# A minibinder against a PIN domain protein

The starting design is an 82-residue helical minibinder that lays its first and third helices against a PIN domain-containing protein from Candidatus Thermoplasmatota. All structures and binding outcomes here are computed, and none has been checked by experiment.

Target: MELVIDANILFSALIKKGVTRELMLNDELNLFTPEYIIDEFFEHISEIENKIHSRKYPLVNVLEELLTESKLSIVPLDDIRPYIAEARKISPDLDDALYFAAALKLKCGIWSNDKKLKNQKYVDVYTTYDLIKML

Starting binder: EEEYEEAKRDFARLIRALAERHKSRARRYYSRENANLLERLLEGAERTDDLRELRRIFRAFIRYLQAFARELRRRRRARRRR

Modelled complex:
């Protein structure tokens, strides 16, 4: 099953052990995220580090585990650029449009807990709860 | 601006920590060419003041980590089938 993830899914998996991290490591999920997620991560590093207040599992350890043990791929902006105009018709917000553009290019759904993304009919949107029921 | 520079330093520090942790774990499987390329990416991350350049460096580094992780998974599967 192929899914585009949003930044909040990644951040939730980094902050603590839980169902989000377990699902990201599930071998049945092939995960994708647009390159713009690096900019969001860059803007929120301090916030993320403060929330995982644990000397046993610093941010670098969790991030390496997710990058090496999950099937997460970062999609270059050049690859999704041809789909951005179509995606902006679905969602005018640029951040959301990048997730939709990646999903359109890859012909897959989006994993997001932002239920506003379900307010369109072109791309399937799964919450974490939806994924738990399906797997 | 000062928050931008602090975030830049934090990002560069994170990239270096990831690389050092990876080198420690990957010593057996790292080619000399891969090690040299990783060092050049780290040097670029330390010298640049440009967020766009840091993004490109981080993406390149992630690709190398994930290629190595795929090779490690192939080796684990081969050992389990014996």

Binder Phe11, Leu14, Leu18, Phe58 and Ile62 cover a hydrophobic patch that includes the target's Ile38, Phe41, Phe42, Val60 and Leu67. Around it, binder arginines pair with acidic side chains. This design is our first lead.

## The polar rim

Do Arg13→His, Arg21→Tyr and Ile62→Lys together cost us anything in binding? Yes, predicted binding falls. The arginines paired with target Glu49 and Glu64, while Ile62 touched target Leu67 and Ile74. The variant has no reliable placement, and we cannot single out one cause.

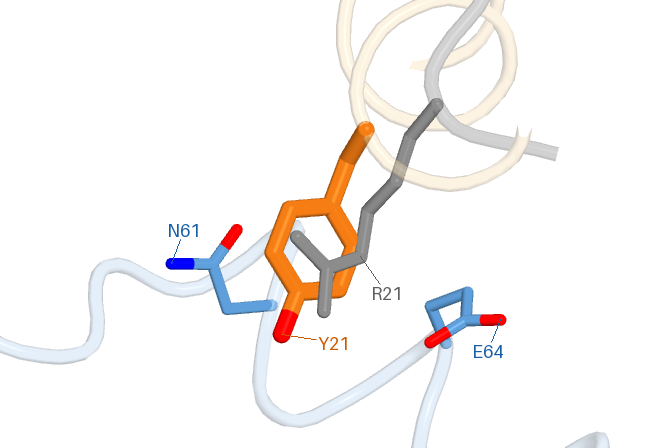
Arg21→Tyr beside target Asn61 and Glu64, with the old side chain gray, the new one orange and target residues blue. The close-ups each come from a single predicted structure, whose polar contacts are dashed; some don't hold up in repeat predictions, and the text doesn't count them.

Which way does Arg73→His shift affinity? Neither way; predicted affinity is about unchanged. Histidine keeps the hydrogen bond to the target's Thr68 backbone and also touches its Glu69, so a shorter donor seems sufficient. We keep arginine.

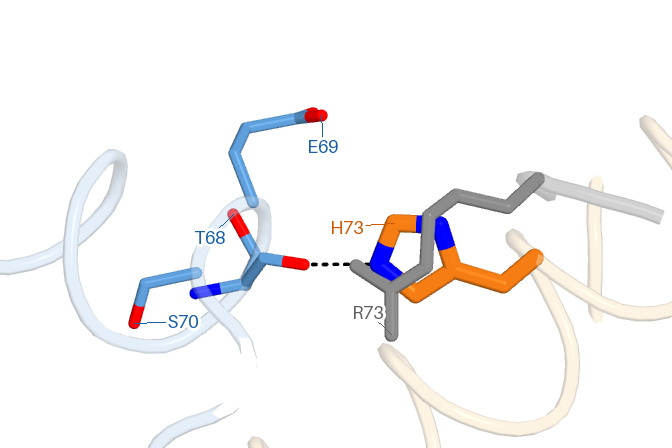
Arg73→His near target Thr68, Glu69 and Ser70.

## Around the hydrophobic patch

Does Ala7→Lys strengthen the binder's hold? Yes, in the prediction it does. Alanine made no lasting contact from helix 1. Lysine reaches target Phe42 and forms a salt bridge with Glu43, its carbon chain and charged tip plausibly each finding a suitable partner. This becomes the current lead.

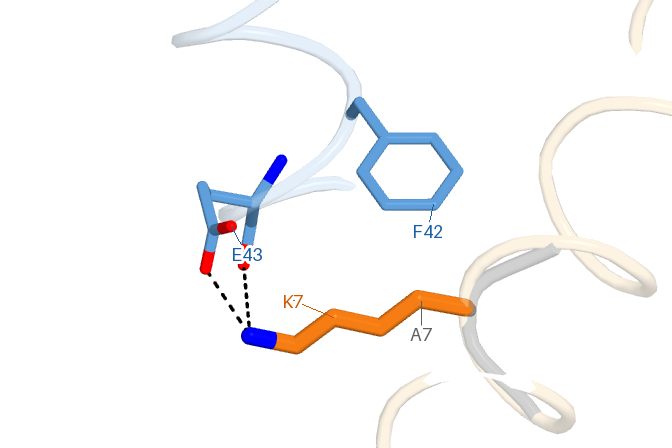
Ala7→Lys with target Phe42 and Glu43.

Could Arg59→Phe cost some grip? No, the modelled grip tightens. This helix 3 position gives up a salt bridge with target Glu35, but the ring still touches Glu35 and Pro76 and adds Ile38 and Ile74. Covering those nonpolar side chains apparently outweighs the charge pair. Phe59 is carried forward.

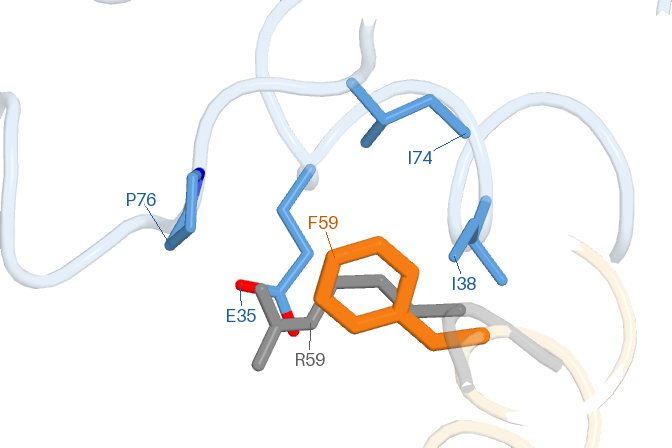
Arg59→Phe among target Glu35, Ile38, Ile74 and Pro76.

How does Ala17→Tyr compare with the current lead? It falls far short in predicted affinity. Alanine sits against target Val60, and with tyrosine the complex cannot be placed with confidence. Perhaps the long, rigid ring does not fit between the helices.

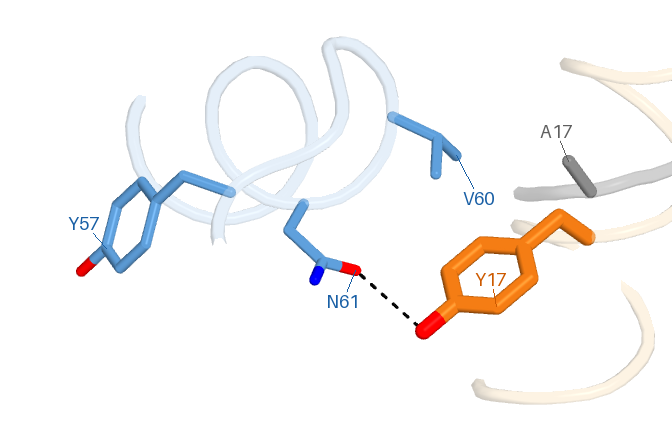
Ala17→Tyr near target Tyr57, Val60 and Asn61.

## The acidic flanks

Would Arg21→Lys, Ala69→Ile and Arg73→Asp be a gain or a loss? A predicted loss. Lys21 keeps a hydrogen bond to target Asn61 but lacks the Glu64 salt bridge. Ile69 touches target Thr68 as alanine did, while Asp73 loses the bond to its backbone. An acid may suit this acidic neighbourhood poorly, though the three effects are inseparable.

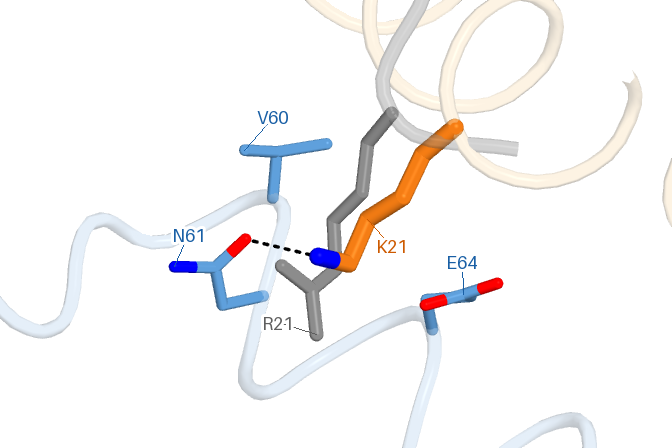
Arg21→Lys beside target Val60, Asn61 and Glu64.

Does Arg55→Asn cost us anything? No, computed binding holds. Salt bridges from helix 3 to target Glu35 and Asp39 give way to a hydrogen bond with Asp39, and contact with Ile38 remains. Charge seems optional here, but the lead keeps arginine.

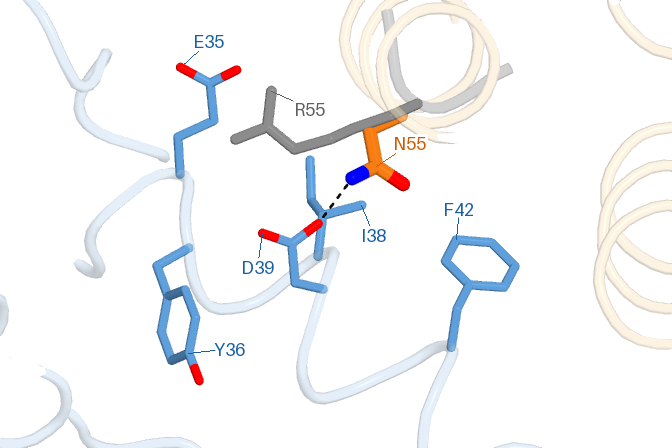
Arg55→Asn near target Glu35, Ile38 and Asp39.

Which way does Arg55→Tyr move affinity? Sharply downward, by prediction, with no dependable binding arrangement. Since asparagine manages without the salt bridges, the likelier trouble is fitting a bulky ring beside target Ile38 and Asp39.

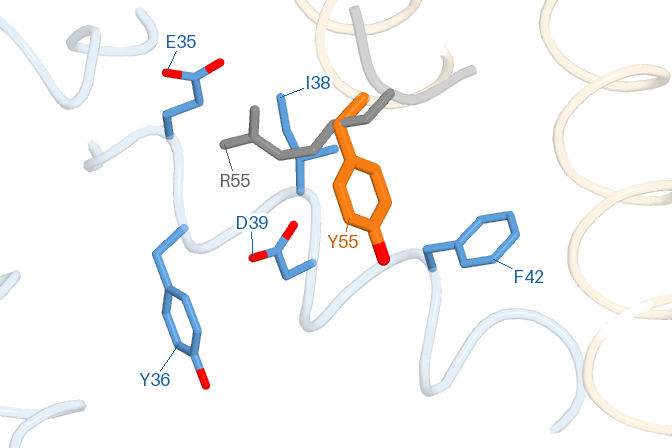
Arg55→Tyr near target Glu35, Ile38 and Asp39.

## The inner face of helix 1

Do Phe11→Met, Ala17→Leu and Leu18→Phe strengthen the hold? No, predicted binding stays roughly level, and we leave them behind. Met11 keeps target Phe42 but loses Ile38, Leu17 still meets Val60, and Phe18 retains Val60, Leu63 and Glu64. Position 17 can evidently exceed alanine in size, at least in this company.

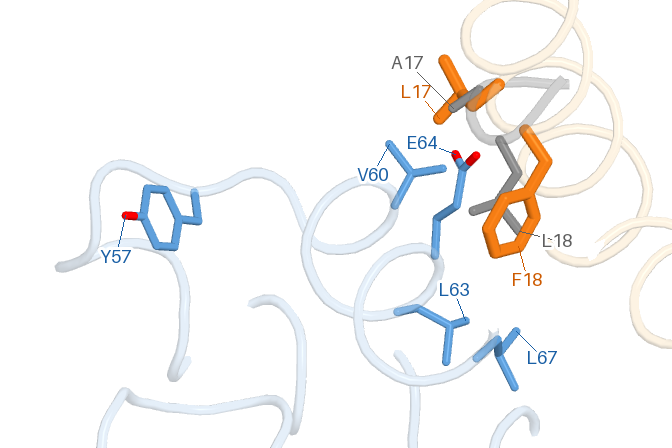
Leu18→Phe and Ala17→Leu near target Val60, Leu63 and Glu64.

Could Leu14→Ser loosen the grip? Yes, the modelled grip loosens greatly, and the binder's placement becomes uncertain. Leucine nestles among target Phe41, Leu59, Val60 and Leu63. A small polar serine probably leaves a gap in this oily centre.

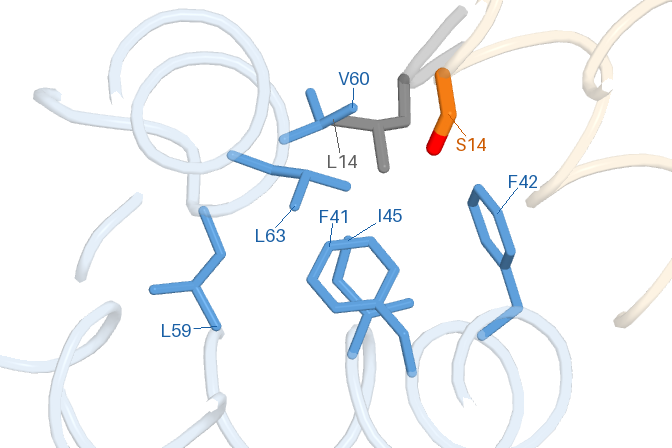
Leu14→Ser among target Phe41, Leu59, Val60 and Leu63.

## The edges of both helices

How does Leu65→Lys compare with the current lead? It matches closely in predicted affinity, so leucine stays. Leucine only grazed target Leu67 and Thr68; lysine contacts both, bonds to Thr68 and pairs with Glu64. Losses elsewhere, including binder Leu14's contact with target Phe41, may offset this.

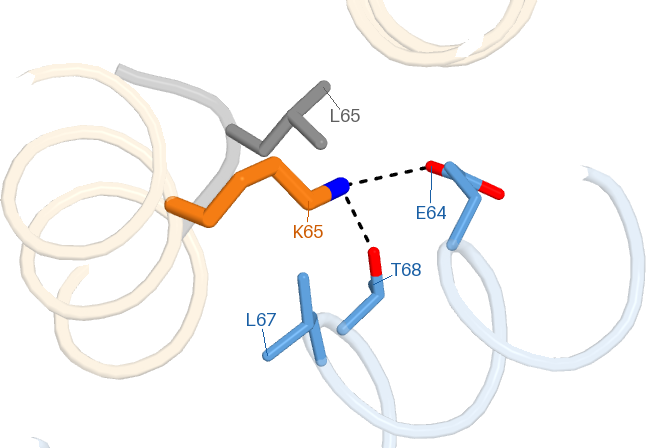
Leu65→Lys beside target Glu64, Leu67 and Thr68.

Would Asp10→Tyr, Arg55→Lys and Gln66→Asn be a gain or a loss? A predicted gain, and all three enter the lead. Tyr10 trades a hydrogen bond with target Ser46 for one with Glu49, and rests on Ile45. Lys55 keeps the Asp39 salt bridge, leaves Glu35 and reaches Phe42. Asn66 bonds to the target backbone at Leu72 and Ile74, where glutamine used Leu67 and Leu72. Removing an acid from near Glu49 may help, but the credit belongs to the set.

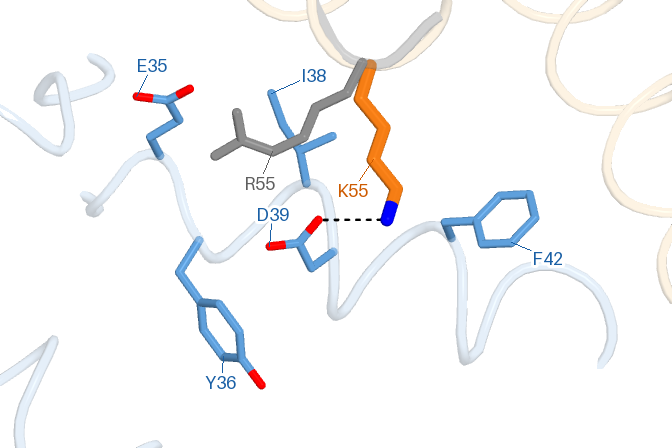
Arg55→Lys near target Glu35, Ile38, Asp39 and Phe42.

Does Arg21→Gln cost us anything? No, predicted binding holds, though the lead is unchanged. Glutamine keeps the hydrogen bond to target Asn61 and lets go of Val60 and Glu64, suggesting that this salt bridge is dispensable.

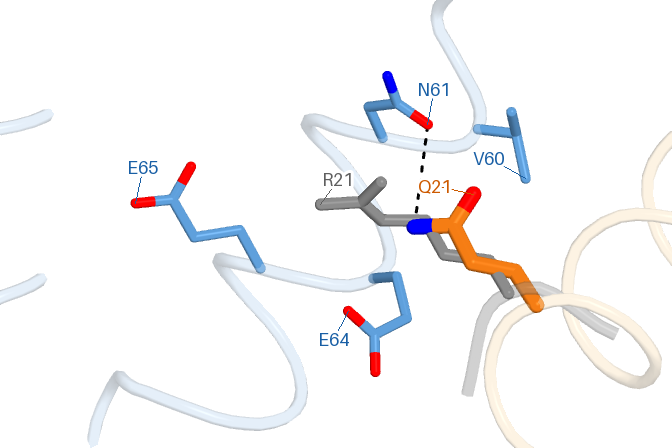
Arg21→Gln beside target Val60, Asn61 and Glu64.

Which way does Leu51→Tyr shift affinity? The computed affinity hardly moves, so we keep leucine. Tyrosine preserves helix 3's contact with target Phe42 and adds a hydrogen bond to Asp39. That bond may merely replace bonds to water.

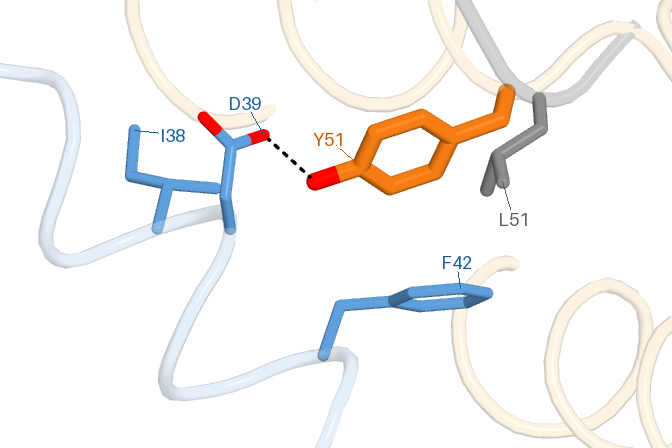
Leu51→Tyr near target Ile38, Asp39 and Phe42.

Do Arg21→Leu, Arg63→Leu and Leu65→Val strengthen the hold? No, predicted binding stays about where it was, and none is kept. Leu21 touches target Val60, Asn61 and Glu64 without polar bonds. Leu63 still meets target Ile74 but loses its backbone bond and Pro76, while Val65 keeps Leu67 and loses Thr68. These peripheral contacts appear forgiving.

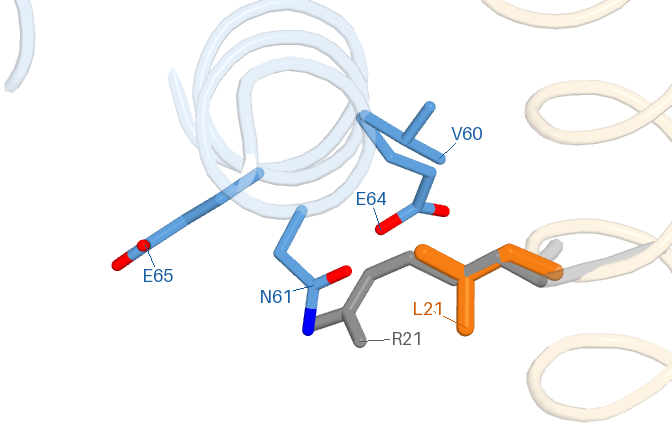
Arg21→Leu beside target Val60, Asn61 and Glu64.

Could Ala69→Met cost some grip? No, the predicted grip tightens, and methionine joins the lead. Both side chains touch target Thr68, and binder Arg73 regains a bond to that residue's backbone, lost when Tyr10, Lys55 and Asn66 came in. A long, flexible chain may cover Thr68 better, although the contacts leave the reason open.

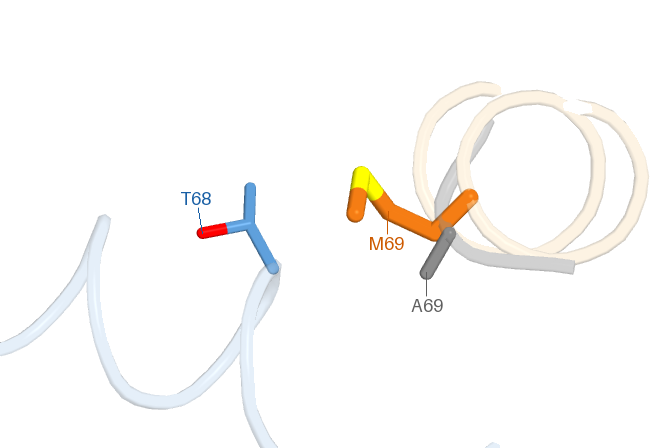
Ala69→Met against target Thr68.

How does Arg21→Trp compare with the current lead? Its predicted affinity falls far short, and no convincing complex emerges. Arginine bonded to target Asn61 and Glu64, but glutamine and leucine suggest those bonds can be spared. The bulk of the rings is the likelier problem.

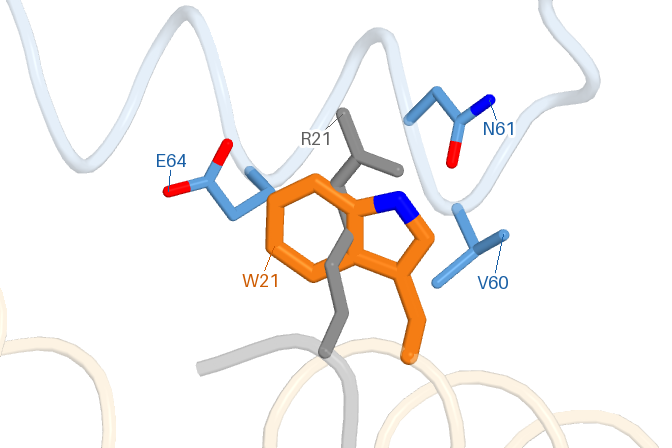
Arg21→Trp beside target Val60, Asn61 and Glu64.

Would Phe59→His be a gain or a loss? A predicted loss. Histidine gains a hydrogen bond to target Glu35 but loses Pro76, and binder Arg63 lets go of target Ile74. As with arginine here, a polar bond seems worth less than nonpolar coverage.

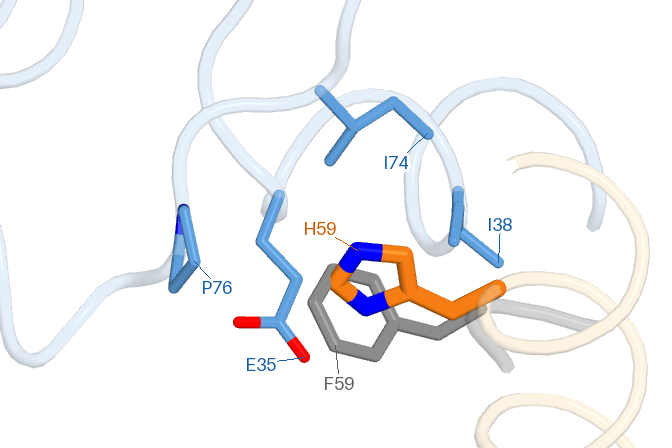
Phe59→His among target Glu35, Ile38, Ile74 and Pro76.

## The whole interface

The best design carries Ala7→Lys, Asp10→Tyr, Arg55→Lys, Arg59→Phe, Gln66→Asn and Ala69→Met. It is predicted to bind far better than the start, with a confidently modelled interface.

Final binder: EEEYEEKKRYFARLIRALAERHKSRARRYYSRENANLLERLLEGAERTDDLRELKRIFFAFIRYLNAFMRELRRRRRARRRR

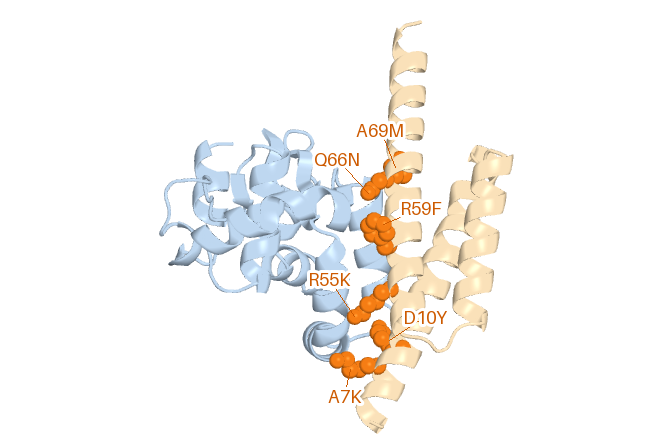
The final complex, with the target pale blue, the binder pale orange and side chains that differ from the start as orange spheres.

The predictions favor a hydrophobic centre: leucine at binder position 14, supported by nonpolar residues at 11, 18, 58 and 62, with phenylalanine at 59 covering target Ile38, Ile74 and Pro76. At the edges they favor lysine at 7, reaching target Phe42, and methionine at 69, against target Thr68. Tyr10, Lys55 and Asn66 are favored as a group.

Binder positions 21 and 55 can do without their salt bridges, and extra polar bonds from 51 or 65 bring no predicted gain. The substitutions to avoid are a small polar residue at 14, a polar one at 59, and large aromatic rings at 17, 21 or 55.